# Mutating a minibinder against a Bacteroidaceae Fic family protein

Target, a Fic family protein from Bacteroidaceae: MKDSYTPSHTPSDDDFTSSHDEIQNKSDIMTPQDKVFEFCKSPKSIVEIAEMLGVNDRRWVRKKYIAPFIGIKLQMTIPDEPNSQNQKYVSIEK

Starting binder, 87 residues: SALERLLRRAERFMESLSPGAERAFARRFERFLRAQGLYRQLESVRRADEDDLEWTILSMIGQNPRLRAFMGEILRRVEERQARAFQ

Computed backbone of the complex, before any changes:
Amino acid sequence: MKDSYTPSHTPSDDDFTSSHDEIQNKSDIMTPQDKVFEFCKSPKSIVEIAEMLGVNDRRWVRKKYIAPFIGIKLQMTIPDEPNSQNQKYVSIEK
Amino acid sequence: SALERLLRRAERFMESLSPGAERAFARRFERFLRAQGLYRQLESVRRADEDDLEWTILSMIGQNPRLRAFMGEILRRVEERQARAFQ
């Protein structure tokens, strides 16, 4: 005779709260790319972007935060001279 | 997006090149720019130092559909050769 004594272990139906909290917390945390997008809503130089991010290596900033998004989220004000000293980046507004 | 995928493929390609191969590719890119009449872009690539060359080329591709098409064709040829090497 096997009487399994199991107390009622009905899990709460509270999976709704867990998913909701993760979504809200995600919306309150800006990624570095989100910061660049908001910052560049007006034209910004590489120096200004680097200062805003707190990163001293401007080539790193170009490689990680600008190059992958040119033509997608960011555009150059002087597109035919990527290395112009007067170059600025501006967000592509939808 | 298709442009995001193209830029990732192009970056991997450029990063795989030895310095000599990168200079050779830059000269090929320059010939295409000249053929297209893109003379300001041509001068920008010619003046780029070694540390800025990849950035210069990738940013132009991101901003110009003809340059995207050119790079796409090169990448397809490279990838096709790689696939045959496994035969």

The site combined a helical stretch of the target, bearing Arg59, Arg62, Lys63 and Ile66, with loops at Ala67–Ile72 and Asp80–Asn83 and the strand residues Met76 and Tyr89. The binder met it with helices 1, 3 and 4. All structures and binding outcomes here were computed, not measured. Each variant was compared with the parent sequence, the best binder up to that point.

## 1. Binder Glu4 and Asp52

Mutating glutamate 4 to lysine and aspartate 52 to glutamate gave a large predicted loss. Lys4 still rested on target Ile72, but the longer Glu52 lost the salt bridges that aspartate had made with target Arg59 and Arg62. Charge alone evidently did not preserve them, although either mutation could have caused the loss.

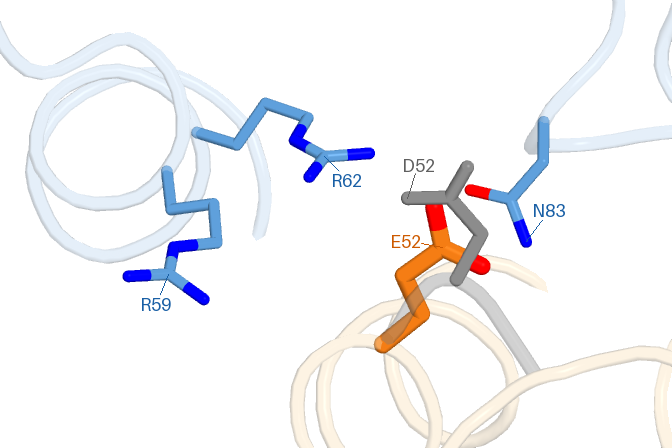
Aspartate 52 to glutamate near target Arg59, Arg62 and Asn83, with the old side chain gray, the new one orange and target residues blue. Each close-up shows one of several predicted models, with close polar atoms joined by dashes; some don't hold up in repeat predictions, and the text doesn't count them.

## 2. Binder Glu11

Changing glutamate 11 to glutamine outperformed the parent sequence in silico and was kept. Glutamate had only grazed target Lys63, whereas glutamine hydrogen-bonded to its backbone. An amide can donate a hydrogen bond and a carboxylate cannot, which probably explained the gain.

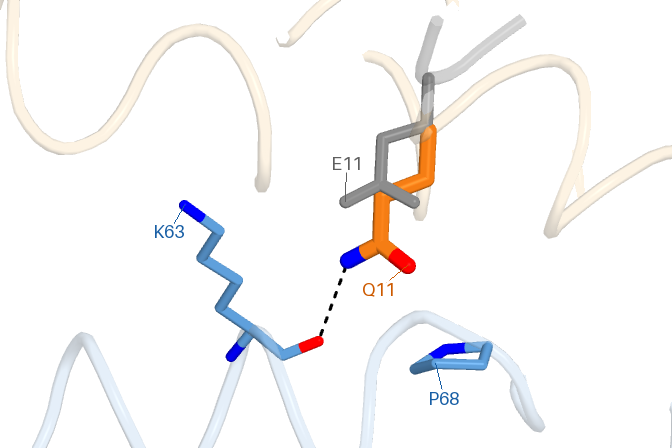
Glutamate 11 to glutamine, with target Lys63 and Pro68.

## 3. Binder Arg8

Arginine 8 to valine was expected to hurt. Arginine had brushed target Pro68 and Phe69, while valine made no lasting contact. So light a touch explained little; valine's low helix propensity may have contributed.

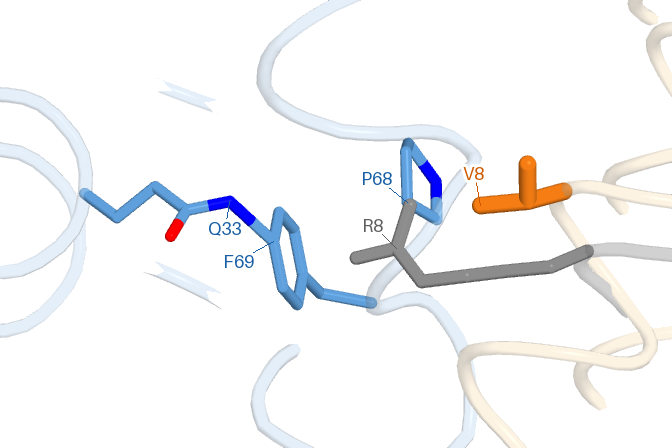
Arginine 8 to valine, with target Gln33, Pro68 and Phe69.

## 4. Binder Gln63

Glutamine 63 to leucine produced a much poorer predicted binder. In this parent, glutamine lay against target Ile70, Met76 and Pro79 and hydrogen-bonded to the Pro79 backbone. Leucine lost that bond and the Met76 contact, and binder Ser59 also left Met76. Its branched shape perhaps fitted badly.

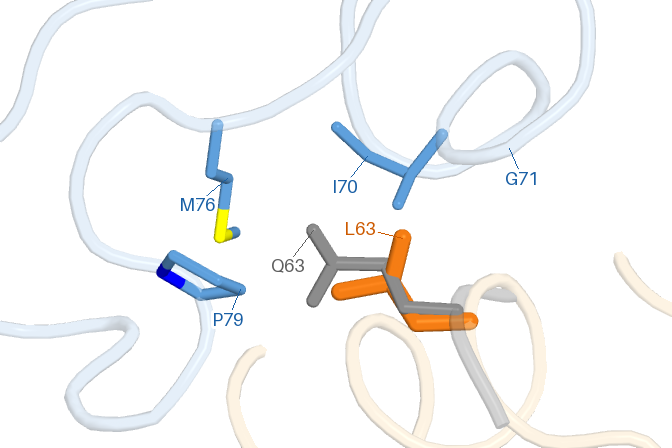
Glutamine 63 to leucine, with target Ile70, Gly71, Met76 and Pro79.

## 5. Binder Glu15 and Ser59

With glutamate 15 to aspartate and serine 59 to aspartate, the variant underperformed badly in silico and could not be placed reliably. Glu15 had paired with target Lys63, and Ser59 had touched target Met76. Shortening the first or putting charge against methionine could each have been costly.

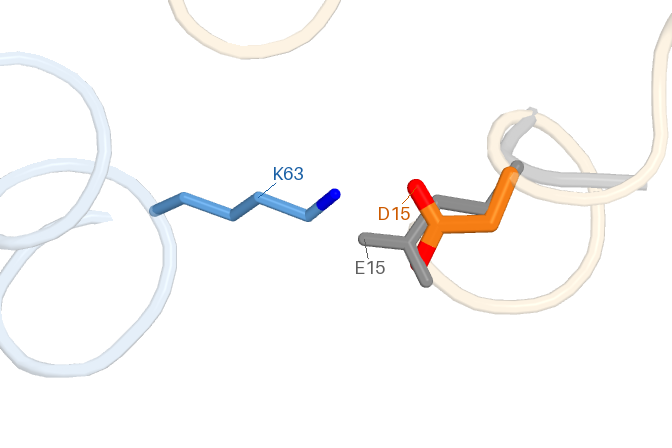
Glutamate 15 to aspartate near target Lys63, with the variant superimposed on the parent's pose.

## 6. Binder Glu4 and Glu15

Glutamate 4 to lysine with glutamate 15 to alanine was expected to be a weaker binder. Lys4 again touched target Ile72, while alanine removed the salt bridge to target Lys63. Elsewhere, binder Leu3 reached target Gly71, but binder Arg40 and Trp55 lost target Glu81 and Pro82, respectively. Neither mutation's effect was isolated.

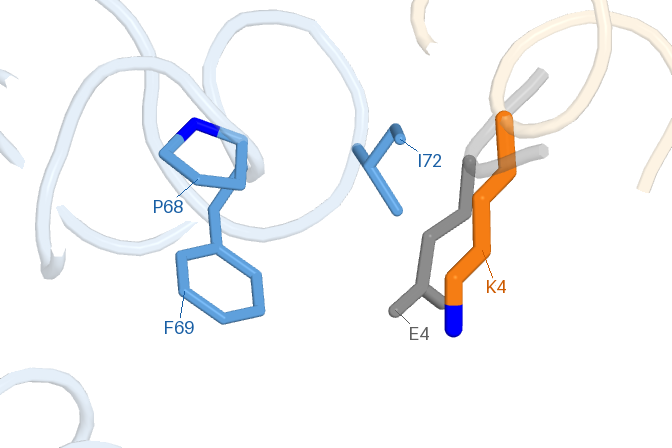
Glutamate 4 to lysine, with target Pro68, Phe69 and Ile72.

## 7. Binder Trp55 and Gln63

Tryptophan 55 to phenylalanine with glutamine 63 to alanine brought a predicted gain, and both were carried forward. Phenylalanine retained tryptophan's packing against target Arg62, Ile66, Ala67, Pro82 and Tyr89, giving up Ile70 and a hydrogen bond to Asn83. Ala63 lost the bond to target Pro79 and scarcely touched the surface, while binder Ser59 gained target Pro82. Smaller side chains may together have let helix 4 settle better, making those hydrogen bonds dispensable.

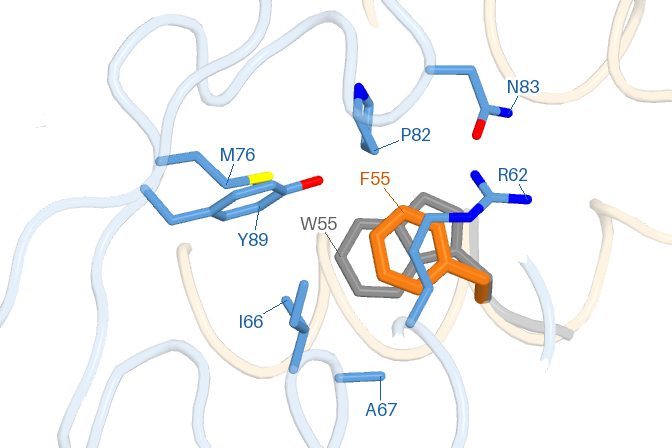
Tryptophan 55 to phenylalanine, with target Arg62, Ile66, Ala67, Met76, Pro82, Asn83 and Tyr89.

## 8. Binder Asp51

Aspartate 51 to tryptophan left predicted binding about the same, so aspartate stayed. The ring lay against target Arg59 without aspartate's salt bridge. Aromatic rings can interact favorably with arginine, which perhaps compensated.

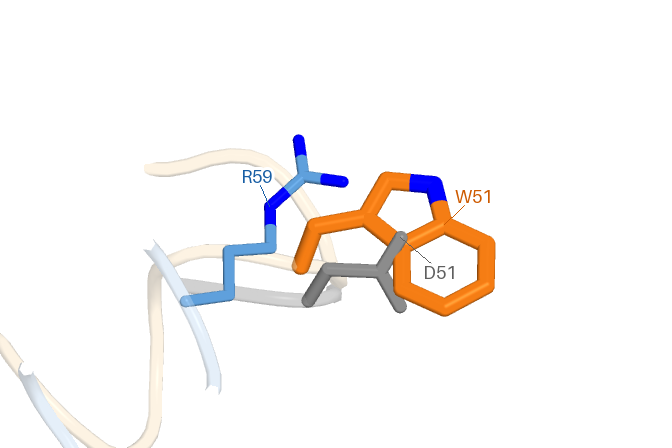
Aspartate 51 to tryptophan beside target Arg59.

## 9. Binder Leu6

Leucine 6 to phenylalanine made little difference in silico and was not kept. Neither side chain held contact with the target. Binder Asp51 lost its salt bridge to target Arg59, again suggesting that this pair was expendable.

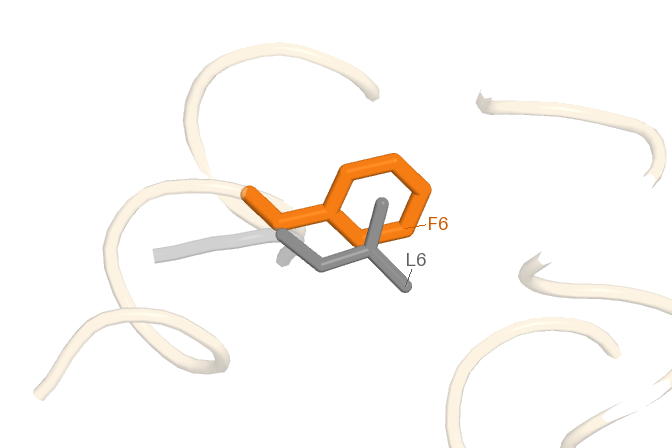
Leucine 6 to phenylalanine, with no target residue near enough to draw.

## 10. Binder Leu7 and Leu58

Leucine 7 to tyrosine with leucine 58 to methionine was predicted to be neutral, and the parent sequence stood. Position 7 traded target Ile72 for Ala67 and Pro68, while position 58 lost a faint contact with Ala67. These exchanges may have balanced.

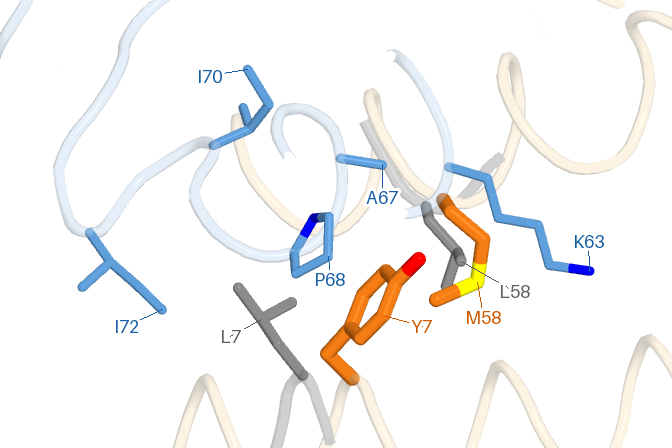
Leucine 7 to tyrosine and leucine 58 to methionine, with target Lys63, Ala67, Pro68, Ile70 and Ile72.

## 11. Binder Arg40 and Gly62

A large predicted loss followed arginine 40 to serine and glycine 62 to serine, with no dependable binding pose. Arg40 had formed a salt bridge with target Asp80, which serine could not replace. Gly62 had skimmed target Ile70 and Gly71, where even a small side chain might crowd the loop.

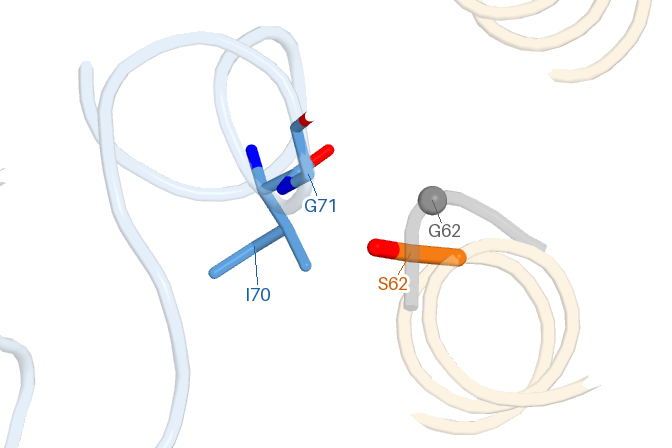
Glycine 62 to serine, with target Ile70 and Gly71.

## 12. Binder Glu4

Glutamate 4 to leucine performed much like the parent sequence in silico and was set aside. Leucine kept target Ile72 and added Phe69, and binder Leu7 reached target Pro68. The extra hydrophobic contact brought no evident benefit.

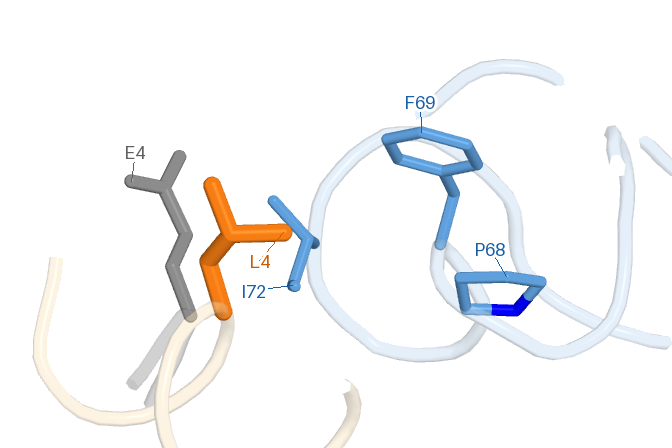
Glutamate 4 to leucine, with target Pro68, Phe69 and Ile72.

## 13. Binder Gly62

Glycine 62 to tyrosine was expected to hurt greatly. The ring pressed on target Ile70 and Gly71, which glycine had only skimmed, and binder Ser44 lost its hydrogen bond to the target Asp80 backbone. Added bulk probably shifted the binder, a reading also consistent with the Ser62 variant.

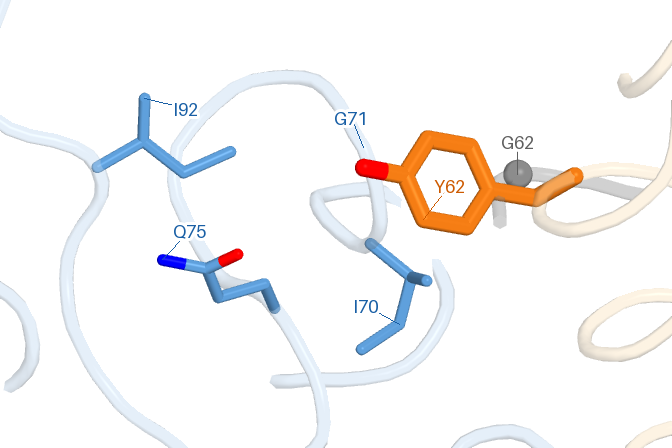
Glycine 62 to tyrosine, with target Ile70, Gly71, Gln75 and Ile92.

## 14. Binder Phe55 and Ala63

Phenylalanine 55 to methionine with alanine 63 to valine made a far poorer predicted binder, whose placement was uncertain. Flexible methionine may have filled the ring's pocket around target Ile66 and Tyr89 poorly. Alternatively, branched valine may have fitted badly near target Met76, as leucine seemed to.

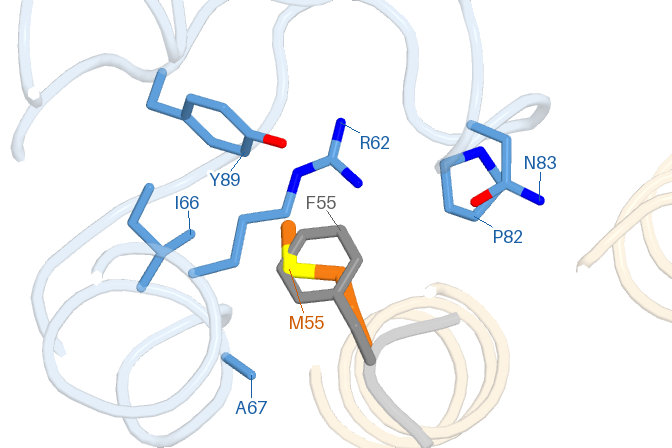
Phenylalanine 55 to methionine, with target Arg62, Ile66, Ala67, Pro82, Asn83 and Tyr89.

## 15. Binder Arg40 and Asp52

Arginine 40 to glutamate with aspartate 52 to glutamine underperformed in silico. Glu40 still touched target Asp80 but lost the salt bridge and approached the like-charged Glu81. Neutral Gln52 rested on target Asn83 instead of pairing with Arg59 and Arg62. Both mutations reduced charge complementarity, and either could have been responsible.

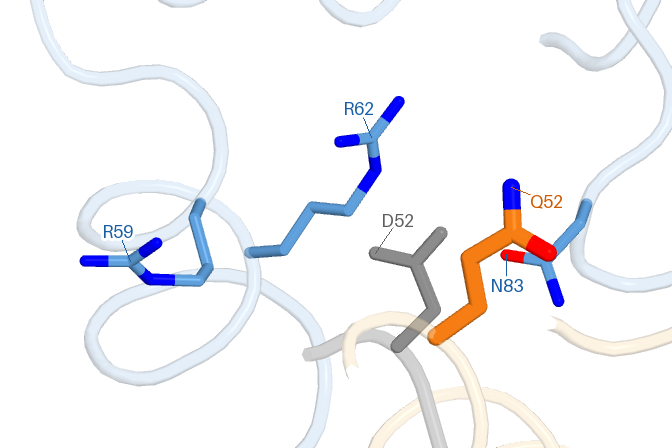
Aspartate 52 to glutamine, with target Arg59, Arg62 and Asn83.

## 16. Binder Leu7 and Leu58

Leucine 7 to glutamine with leucine 58 to tyrosine was expected to be a much weaker binder. Gln7 merely brushed target Ile70 and Ile72, giving up leucine's packing on Ile72. Tyr58 turned a faint contact into packing on target Ala67 and Pro68. Lost packing or excess bulk might have explained the result.

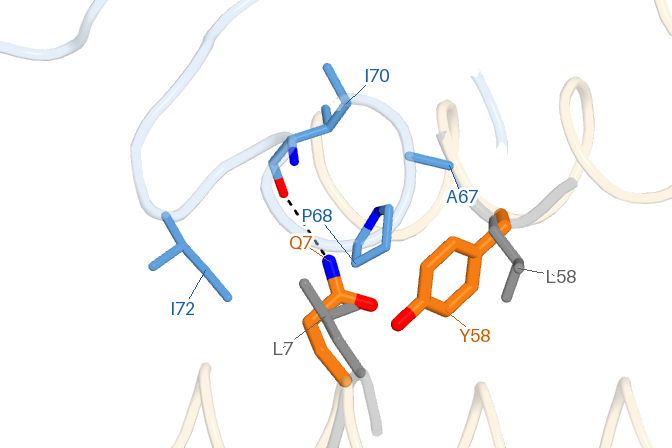
Leucine 7 to glutamine and leucine 58 to tyrosine, with target Ala67, Pro68, Ile70 and Ile72.

## 17. Binder Leu7

Leucine 7 to asparagine was a better predicted binder and became the parent sequence. Asparagine left target Ile72, lay against Pro68 and hydrogen-bonded to its backbone, which the longer glutamine had not done. That bond probably helped. Meanwhile, binder Asp52 gained target Asn83 and lost its salt bridge to Arg59, keeping the one to Arg62.

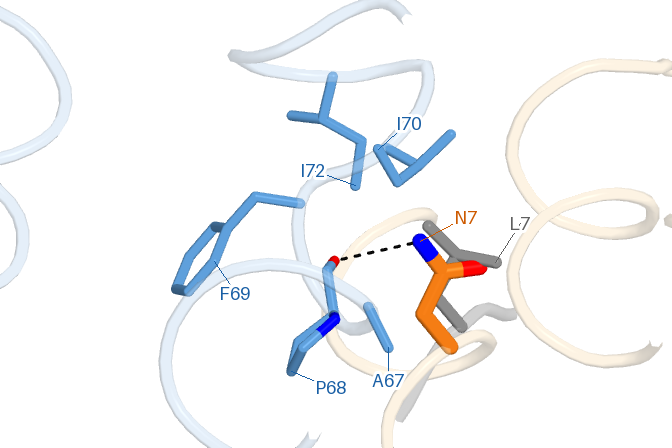
Leucine 7 to asparagine, with target Ala67, Pro68, Phe69, Ile70 and Ile72.

## 18. Binder Leu3

Leucine 3 to alanine gave no clear predicted change, so leucine remained. Both touched target Ile72, suggesting that a methyl group sufficed there.

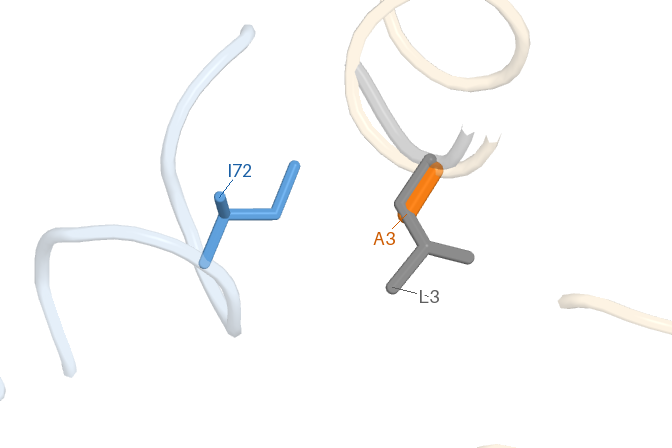
Leucine 3 to alanine beside target Ile72.

## The final design and what the predictions favored

The best design came from variant 17 and carried Asn7, Gln11, Phe55 and Ala63. It far outperformed the starting binder in silico, with a confidently modelled interface.

Final binder: SALERLNRRAQRFMESLSPGAERAFARRFERFLRAQGLYRQLESVRRADEDDLEFTILSMIGANPRLRAFMGEILRRVEERQARAFQ

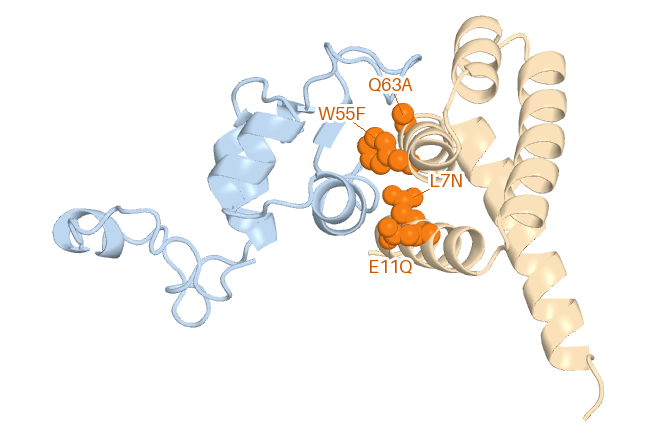
The final complex, with the target pale blue, the binder pale orange and side chains changed from the start as orange spheres.

On binder helix 4, the predictions favored an aromatic ring at 55, enclosed by target Arg62, Ile66, Ala67, Pro82 and Tyr89, with glycine at 62 and alanine at 63. Phe55 and Ala63 were supported only as a pair. On helix 1, they favored amides that reached the target backbone: Asn7 to Pro68 and Gln11 to Lys63.

They also favored keeping binder Arg40 against target Asp80 and binder Asp52 against target Arg62, though the evidence came from double mutants. Binder Ser44, Thr56, Ser59 and Met60 completed the contact with the target's Asp80–Asn83 loop.

Binder positions 3, 6 and 51 tolerated the substitutions tried, as position 4 tolerated leucine. The clearest things to avoid were bulk at 62, leucine at 63 and valine at 8; acid near target Asp80 and Glu81 was also suspect. Added packing alone did not reliably improve predicted binding.